# Side-chain swaps in an antibody Fv modelled against CA_C3711

A lone cysteine, lying in a strand between a phenylalanine and an isoleucine, marked the site studied on CA_C3711, an uncharacterized protein from *Clostridium acetobutylicum*. The site also took in a largely hydrophobic helix face and the glycine-rich loop after it.

Target sequence, possibly a single domain: MSERIDISIELNGQQLDFCIPTEITMGRFTELMHQVLKGGVMPQNWTLKLKDKNIKVDDTDLIKELPIGSGDVFCILPTQERQENLNENI

Starting Fv: VH: QVQLQQWGAGLLKPSETLSLTCAVYGGSVRGHLLSWIRQPPGKGLEWIGEIFILEISRYNPSLKSRVTMSVDTSKNQFSLKVSSVTAADTAVYFCARGDADTNVIDVWGKGTTVTVSS VL: QSVLTQPPSASGTPGQRVSISCSGSSSNIENNEVWWYQQLPGTAPKLLIFDNDERPSGVPDRFSGSKSGTSASLAISGLRSEDEADYYCAAKDSLGQERVFGTGTKVTVL

Structure prediction before any mutation:
Amino acid sequence: MSERIDISIELNGQQLDFCIPTEITMGRFTELMHQVLKGGVMPQNWTLKLKDKNIKVDDTDLIKELPIGSGDVFCILPTQERQENLNENI
Amino acid sequence: QVQLQQWGAGLLKPSETLSLTCAVYGGSVRGHLLSWIRQPPGKGLEWIGEIFILEISRYNPSLKSRVTMSVDTSKNQFSLKVSSVTAADTAVYFCARGDADTNVIDVWGKGTTVTVSS
Amino acid sequence: QSVLTQPPSASGTPGQRVSISCSGSSSNIENNEVWWYQQLPGTAPKLLIFDNDERPSGVPDRFSGSKSGTSASLAISGLRSEDEADYYCAAKDSLGQERVFGTGTKVTVL
Repeated sequence: MSERIDISIELNGQQLDFCIPTEITMGRFTELMHQVLKGGVMPQNWTLKLKDKNIKVDDTDLIKELPIGSGDVFCILPTQERQENLNENI
Repeated sequence: QVQLQQWGAGLLKPSETLSLTCAVYGGSVRGHLLSWIRQPPGKGLEWIGEIFILEISRYNPSLKSRVTMSVDTSKNQFSLKVSSVTAADTAVYFCARGDADTNVIDVWGKGTTVTVSS
Repeated sequence: QSVLTQPPSASGTPGQRVSISCSGSSSNIENNEVWWYQQLPGTAPKLLIFDNDERPSGVPDRFSGSKSGTSASLAISGLRSEDEADYYCAAKDSLGQERVFGTGTKVTVL
């Protein structure tokens, strides 16, 4: 069984708590969060950034191989228009 | 058509752990949203938590410290545990499955009555 | 946890139209899809309306939903004795990422 960690997403001054597996990529994690957080006041295009940690993260990086653990907080970072068709499955 | 069958102990003493199981027939636990909802006697529905596509879990903040959900993909089942129960946990507990794309919960189990004695 | 407010009861005679309000906020109803569930006595809830106004297969068109601002409404036209049930609205709360249900409305057919 993959190890799981408790993390938060900071949105509009609130922290939203989630339990996530560490044996997924950052790209997969971001994709899942787009589905979970869809609706509400979310920007059209956004990604996740670690709060108070200035590390470069690639979509293919596994979470368990990054300095990410329980108690970490991610921020919503609005992005410029994305090319959604590159990795999107319908 | 997808059907949910649920079971578990219906009578508990305070401080015990509630444990319920839900089996999915005619469909899969994979690729879906799995949830538990409860209804205290004579009251409305209260969402307990959900697991999204076997990966992302979230729980009602008021219950989070006592609630664990899990999935057994080999048995096509998912489960709820609520620790340290009190009389306030007396309710009918429903398992449910929803569509991951729409987040709509549309298939419900028949419910399990749980009574926590005094 | 937030809750959506419904009138505790509504009633009508056979053939009448009954409407049930559901009051929420910008964090739930205004910015998220609304669902309605019917719960017949002693049974599990059944999805009646999804995405504000859509009916699943098998739900008669005399059930209709609507949404305006922070409020939603379920209407039952041509009321029948079999419509006597509890009705719950539901929505996601966008800031808490929770599911919240309405307080419930008991519909009585006179």

Binder residues carry the prefix HC (heavy chain) or LC (light chain), and unprefixed residues belong to the target. Numbering is sequential along each chain and follows no antibody scheme. Every structure and binding outcome came from prediction, and none was measured.

In the starting model, CDR-H2 spanned the strand and helix. HC S57 paired backbones with C19, HC I56 lay among F18, I20 and the helix side chains, and HC E55 formed a salt bridge with R28. CDR-H3 and the light chain met the loop around K38 and G40.

## HC D101E with LC N32S/K92Y

Against the starting design, HC D101E with LC N32S/K92Y gave a large predicted loss. The HC D101 backbone had hydrogen-bonded to K38, and LC K92 to the backbone of V36. A rigid tyrosine may not substitute for lysine's flexible amine, but no reliable complex emerged to check this.

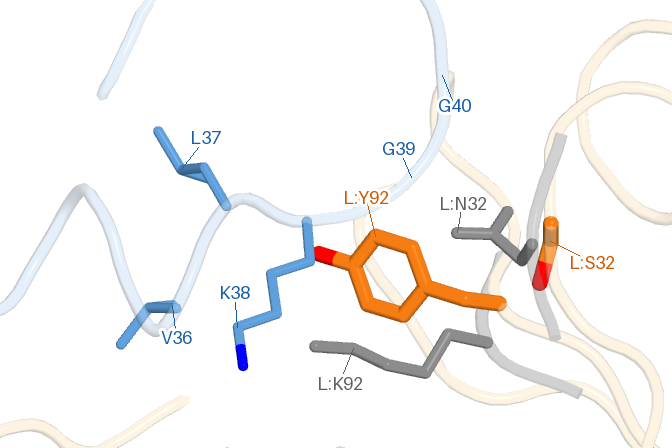
LC N32S/K92Y near V36 through G40, with old side chains gray, new ones orange and target residues blue. Each close-up shows one of several predicted models, with close polar atoms joined by dashes; the text follows the consensus of the predictions, so the two can differ.

## HC L54N/I56V with LC G96L

HC L54N/I56V with LC G96L was expected to help slightly and became the running best. The shorter HC V56 lost F29 but kept the other hydrophobic partners, while the other swapped residues made little contact. As the pose shifted, HC K64 exchanged its salt bridge with D17 for one with D6, and HC N103 bonded to the Q35 backbone. No single swap could be credited.

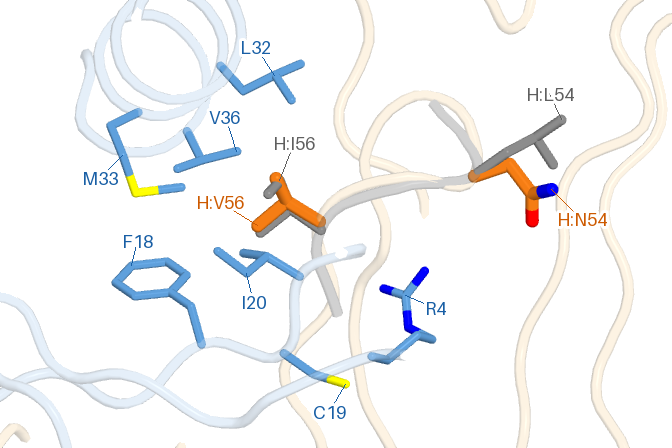
HC L54N/I56V with R4, F18, I20, L32 and V36.

## HC V56G/A100Y with LC S94Y

The predicted effect of HC V56G/A100Y with LC S94Y was strongly negative. Glycine removed the side chain that had filled the hydrophobic patch, and bulky tyrosines replaced small residues bonded to K38 and Q14. Lost packing and crowding were both plausible, although the new pose was uncertain.

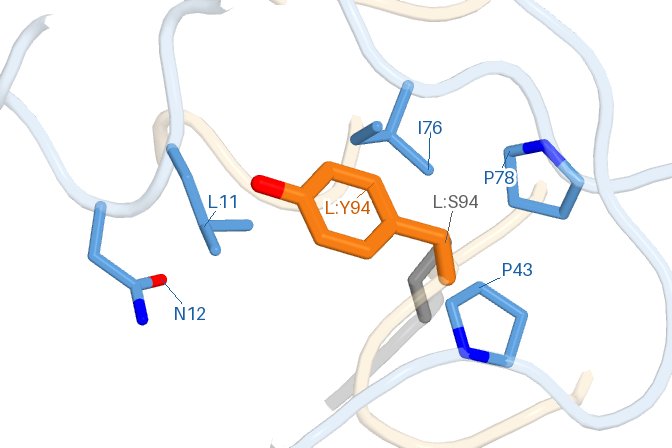
LC S94Y near L11, N12 and P43, with the old binder laid onto the new pose.

## HC L33V/I53F/V56M/R58K

HC L33V/I53F/V56M/R58K was computed to be unfavorable, and its placement was doubtful. Methionine may have fitted the space between strand and helix less well than compact valine. Lysine may also have been a poor substitute for HC R58, which had rested on F18 and bonded to the D17 backbone.

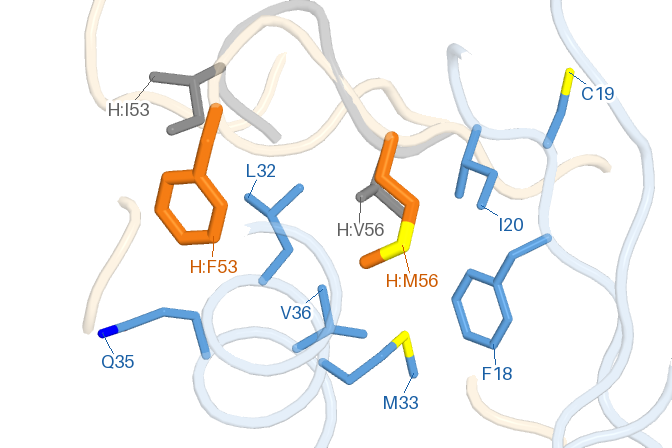
HC I53F/V56M beside F18, I20, L32 and Q35.

## HC R30S/F52H/E55D/N103H

A predicted loss followed HC R30S/F52H/E55D/N103H. Aspartate, one carbon shorter than glutamate, left HC D55 without the R28 salt bridge or the L32 contact. HC H52 kept only V36 of its helix partners, and HC H103 lacked asparagine's bonds to the Q35 and V36 backbones. The shifted pose suggested a looser hold on the helix.

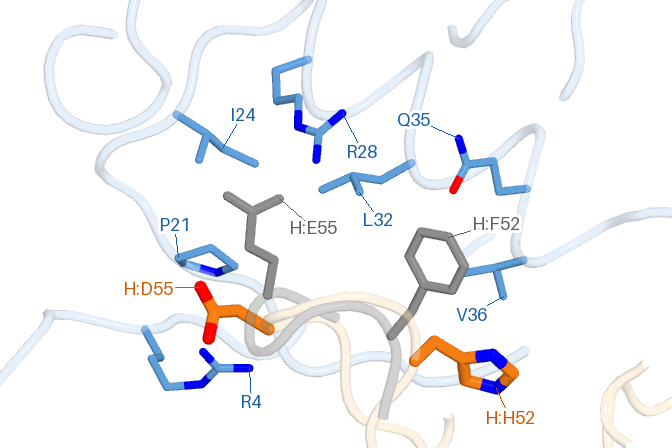
HC F52H/E55D with R4, P21, R28, L32 and V36.

## HC E55W/S57L/R58S/T102Y

HC E55W/S57L/R58S/T102Y was expected to hurt badly. It removed both the charge that had paired with R28 and the long side chain lying on F18. CDR-H2 may thus have lost support on either side of its pairing with C19, though no dependable pose was obtained.

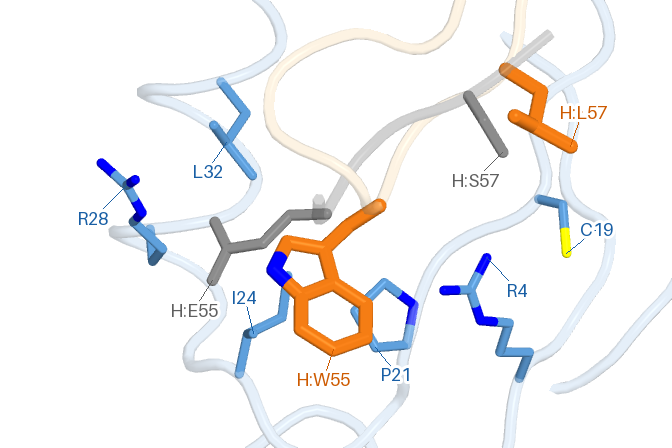
HC E55W/S57L near R4, C19, P21 and R28.

## HC E55W/V56Q/S57Y with LC S27Y

HC E55W/V56Q/S57Y with LC S27Y was computed to be highly unfavorable and could not be placed reliably. Besides removing the acid facing R28, it put a polar amide where valine had met hydrophobic residues. Burying an amide without hydrogen-bond partners is generally costly and may have contributed.

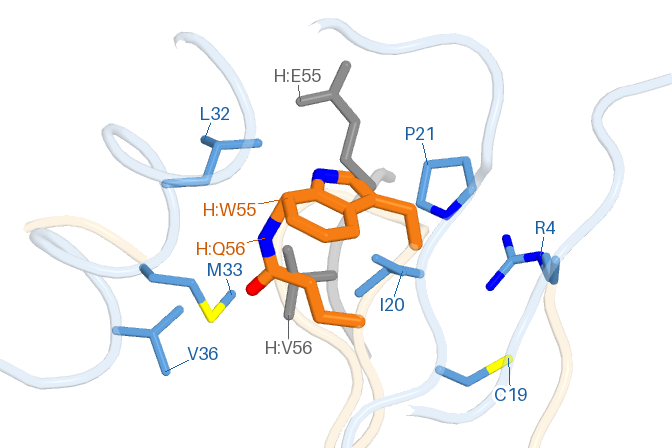
HC E55W/V56Q with R4, I20, L32 and M33.

## HC F52I/E55W/T102E

For HC F52I/E55W/T102E, the predicted effect was negative. HC W55 kept its backbone bond to R4, which needs no particular side chain, but lost P21, R28 and L32. HC I52 retained V36 alone. In this shifted pose, tryptophan's bulk apparently did not replace what glutamate had supplied.

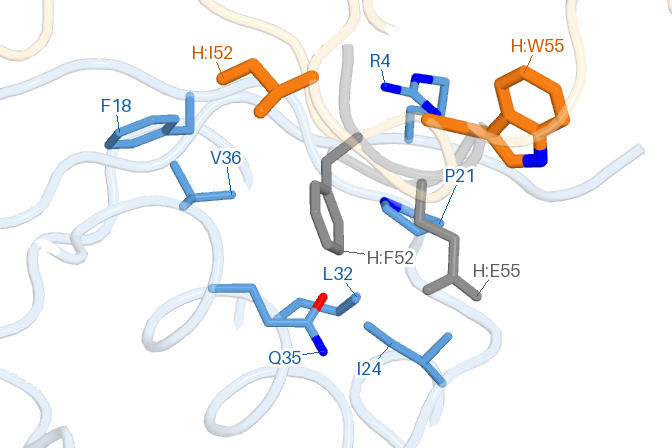
HC F52I/E55W beside R4, P21, L32 and V36.

## HC R30V/F52S/D101Q

HC R30V/F52S/D101Q brought a large predicted loss. HC R30 and HC D101 had made little or no contact, whereas HC F52 had covered L32, Q35 and V36. Replacing that ring with a small hydroxyl group was a likely cause, but the model was too uncertain to confirm it.

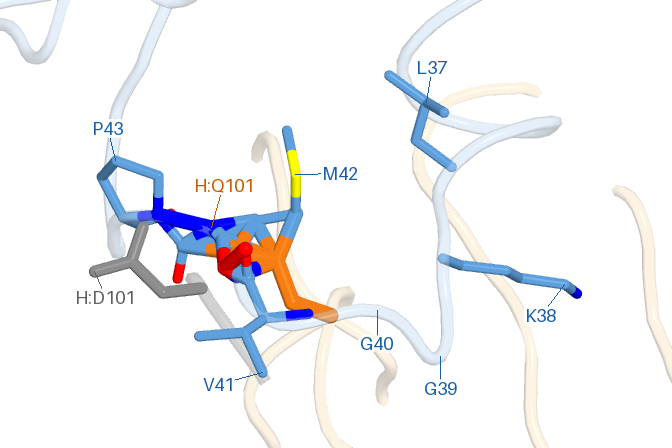
HC D101Q near L37 through P43, with the old binder superimposed on the new pose.

## HC G31W/E55Y/T102W

The aromatic swaps HC G31W/E55Y/T102W were expected to hurt severely. Tyrosine could not preserve the R28 salt bridge, and the tryptophans replaced small residues with little or no target contact. Without a trustworthy pose, crowding of the loops remained a conjecture.

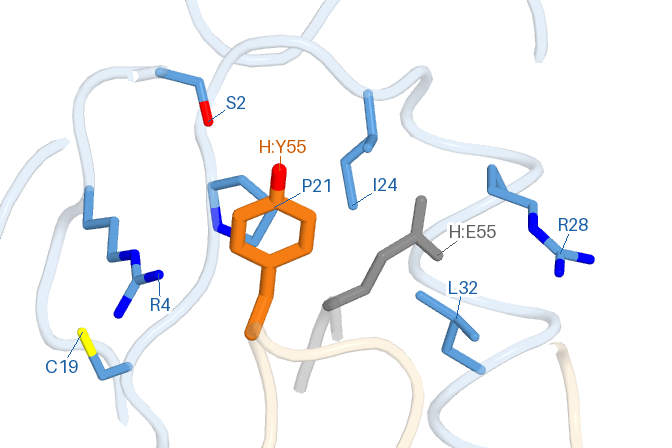
HC E55Y among R4, P21, I24, R28 and L32.

## HC N54G/S57I/R58Y with LC L95R

HC N54G/S57I/R58Y with LC L95R produced a large predicted gain and was carried forward. HC I57 preserved the C19 pairing and added packing against R4, to which the HC G54 backbone now bonded. HC Y58 gave up the D17 backbone bond but lay against both F18 and V36, while LC R95 only grazed the target.

Isoleucine's preference for extended backbones and tyrosine's broad ring plausibly suited this strand. The pose also moved, however, and the contributions could not be separated.

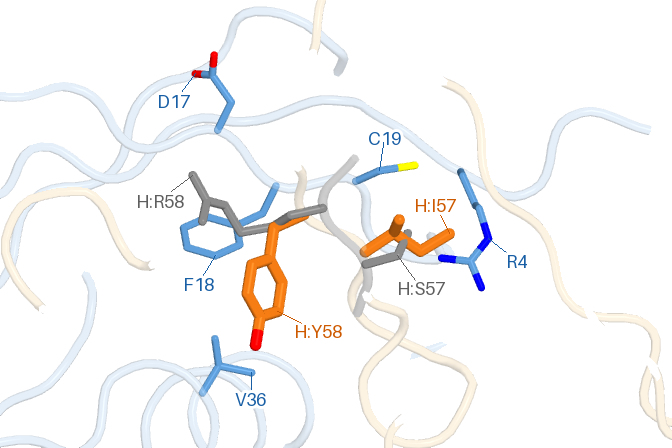
HC S57I/R58Y with R4, D17, F18, C19 and V36.

## HC F52H/V56I with LC S94V

HC F52H/V56I with LC S94V was computed to be about neutral, so the running best stood. HC I56 reached F29 and LC V94 settled against G40, but HC H52 lost L32 and Q35. HC E55 switched its salt bridge from R28 to R4. These changes may have offset one another.

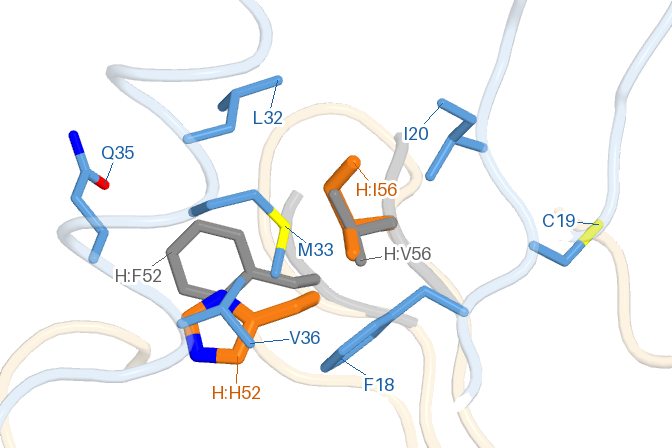
HC F52H/V56I near F18, I20, L32, Q35 and V36.

## HC D101E with LC S94V/L96I

The prediction hardly changed with HC D101E and LC S94V/L96I, which were not retained. HC E101 kept the backbone bond to K38, LC V94 added contact with G40, and LC I96 stayed peripheral. Tolerance of HC D101E here suggested that its earlier light-chain companions had caused the first loss, although the backgrounds differed.

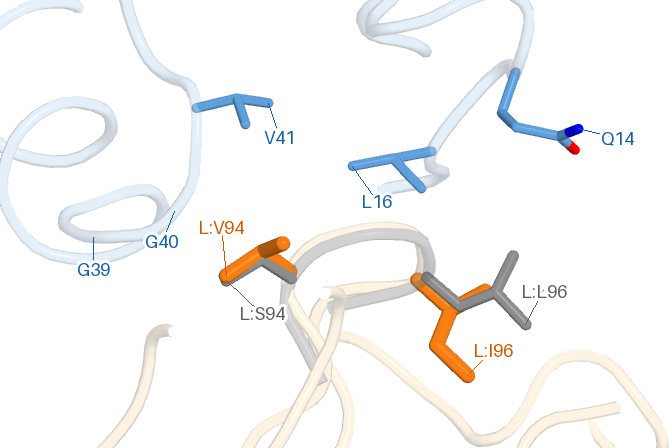
LC S94V/L96I beside Q14, L16 and G39 through V41.

## HC E55G/I57M/A100S

HC E55G/I57M/A100S was expected to hurt. The backbone bonds to R4 and C19 survived, and HC S100 gained one to K38. Glycine, however, gave up P21, R28 and L32, while HC F52 and HC I53 also withdrew from L32. Backbone bonding seemed unable to make up for the lost side-chain contacts.

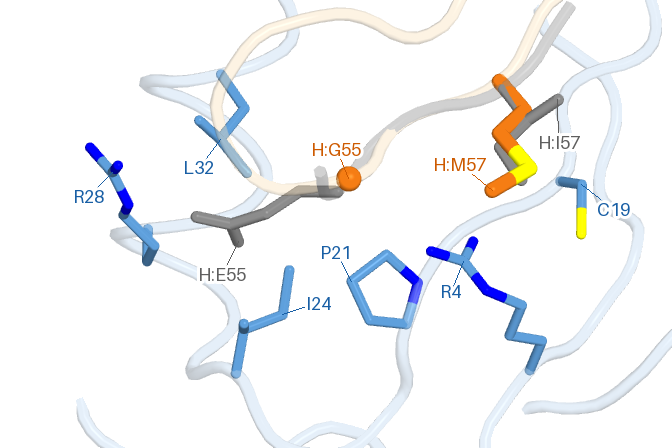
HC E55G/I57M with R4, C19, P21, R28 and L32.

## HC I53P/N103H with LC N31D

A slight predicted gain made HC I53P/N103H with LC N31D the running best. Where asparagine had no longer made lasting contact, HC H103 bonded to the Q35 backbone and lay against V36 and K38. HC P53 and LC D31 only skimmed the target. Elsewhere, HC E55 gained a salt bridge with R4 and HC Y58 reached L16 and D17, while HC F52 lost L32 and Q35.

Histidine can both pack and donate a hydrogen bond, which may suit the helix end. It had made little contact in an earlier unfavorable variant, so any benefit probably depended on context.

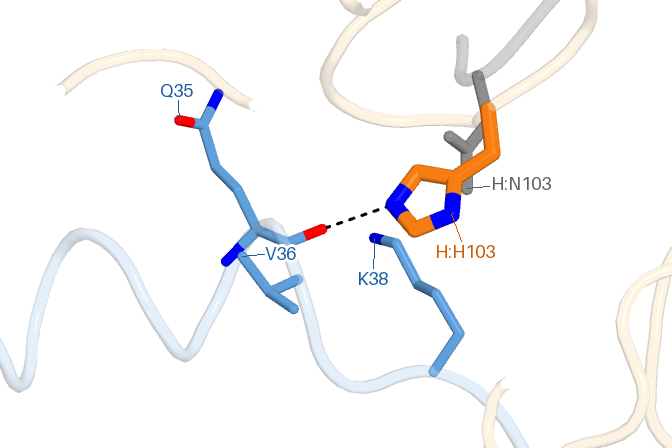
HC N103H beside Q35, V36 and K38.

## HC I57D/A100M with LC D31H/Q97E

The predicted effect of HC I57D/A100M with LC D31H/Q97E was sharply negative, and no credible pose emerged. Aspartate, a poor strand former, may have disturbed the C19 pairing. LC Q97 had lain among L11, L16 and L37 while bonding to the K38 backbone, so glutamate would bring charge into nonpolar surroundings and remove a hydrogen-bond donor.

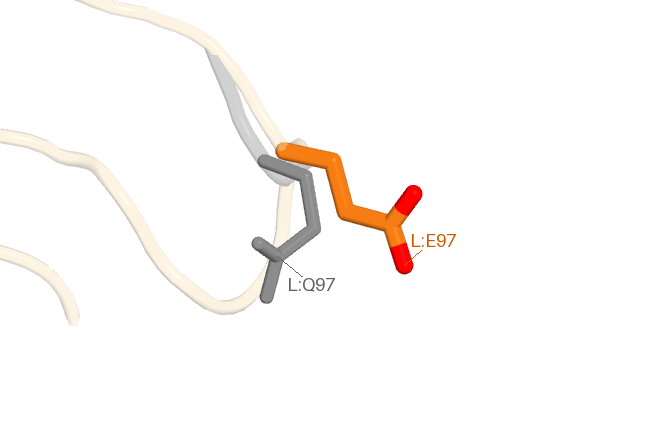
LC Q97E with the old binder laid onto the new pose and no target residue close enough to draw.

## HC V56I with LC N32G/L96T

HC V56I with LC N32G/L96T gave neither a predicted gain nor a loss and was set aside. Isoleucine again reached F29, while the light-chain swaps involved marginal contacts. Added contacts from LC D31 to G40 and from LC S94 to V41 brought no evident benefit.

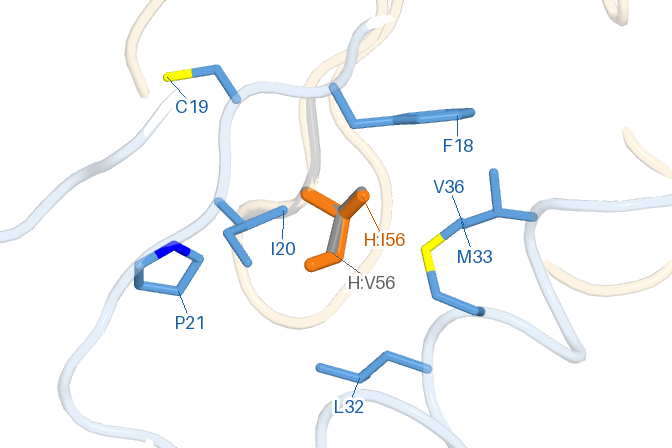
HC V56I among F18, I20, L32, M33 and V36.

## HC V56I/Y58H with LC K92R/L96T

HC V56I/Y58H with LC K92R/L96T was predicted to be roughly neutral, leaving the running best in place. The smaller ring of HC H58 held F18 but released L16 and D17. HC I56 added F29, LC R92 merely brushed K38, and new heavy-chain contacts with the terminal N89 and I90 may have offered some compensation.

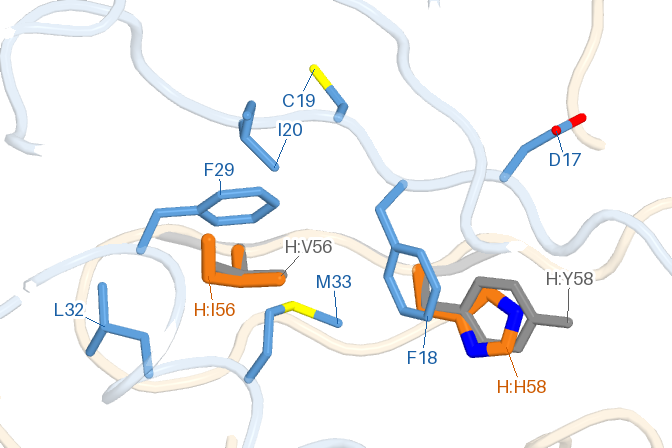
HC V56I/Y58H with D17, F18, I20, F29 and L32.

## HC E55M/I57S/Y58K with LC Q97W

HC E55M/I57S/Y58K with LC Q97W was computed to be unfavorable. HC M55 touched R4 but could not form a salt bridge, HC S57 kept the C19 pairing, and HC K58 retained only F18. LC W97 spread further over K38 and G39, yet that wider contact apparently did not offset the changes in CDR-H2.

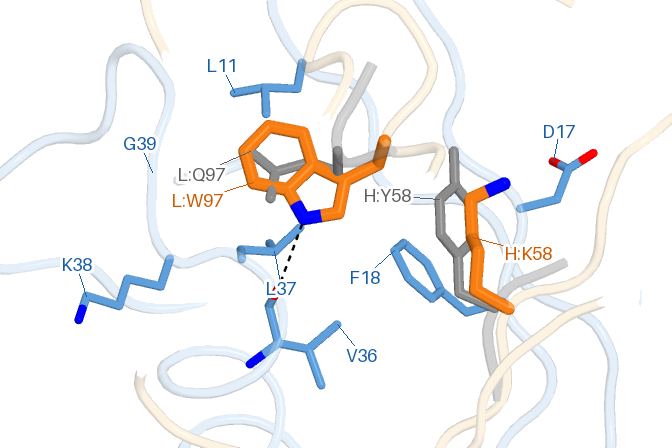
HC Y58K and LC Q97W near L11, F18, L37 and K38.

## The resulting design

The best design overall carried HC I53P/L54G/I56V/S57I/R58Y/N103H and LC N31D/L95R/G96L. It showed a large predicted gain over the start, and its interface was modelled with confidence.

Final Fv: VH: QVQLQQWGAGLLKPSETLSLTCAVYGGSVRGHLLSWIRQPPGKGLEWIGEIFPGEVIYYNPSLKSRVTMSVDTSKNQFSLKVSSVTAADTAVYFCARGDADTHVIDVWGKGTTVTVSS VL: QSVLTQPPSASGTPGQRVSISCSGSSSNIEDNEVWWYQQLPGTAPKLLIFDNDERPSGVPDRFSGSKSGTSASLAISGLRSEDEADYYCAAKDSRLQERVFGTGTKVTVL

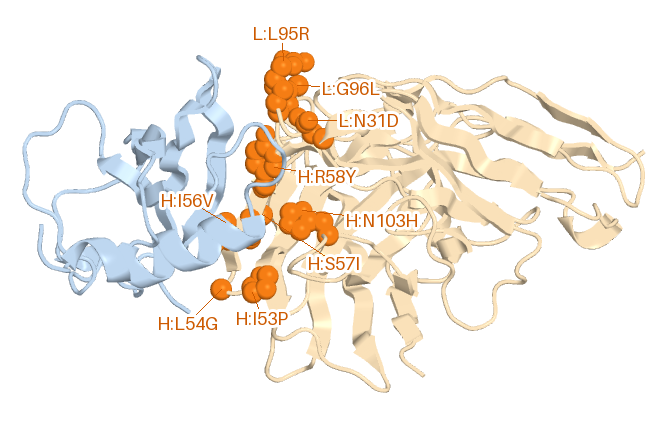
The whole final complex, with the target pale blue, the binder pale orange and side chains that differ from the start as orange spheres.

## What the target wanted from a binder

The predictions favored an interface centered on CDR-H2, although swaps always came in groups and each preference remains an inference. HC position 55 suited glutamate, long enough to pair with R4 or R28, and every variant replacing it fared worse. HC position 56 suited valine or isoleucine against I20, L32 and V36. HC position 57 paired backbones with C19, and the best designs combined strand-favoring isoleucine there with an aromatic ring on F18 at HC position 58.

Around this core, the models favored a ring against V36 at HC position 52, histidine at HC position 103 by the helix end, and neutral glutamine at LC position 97 among the target's leucines. HC position 101 bonded to K38 through its backbone and accepted either acid.

The changes to avoid were those accompanying predicted losses: shortening or neutralizing HC E55, placing glycine, glutamine or methionine at HC position 56, removing the ring at HC position 52, introducing acids at HC position 57 or LC position 97, and putting large aromatics at HC positions 100 or 102.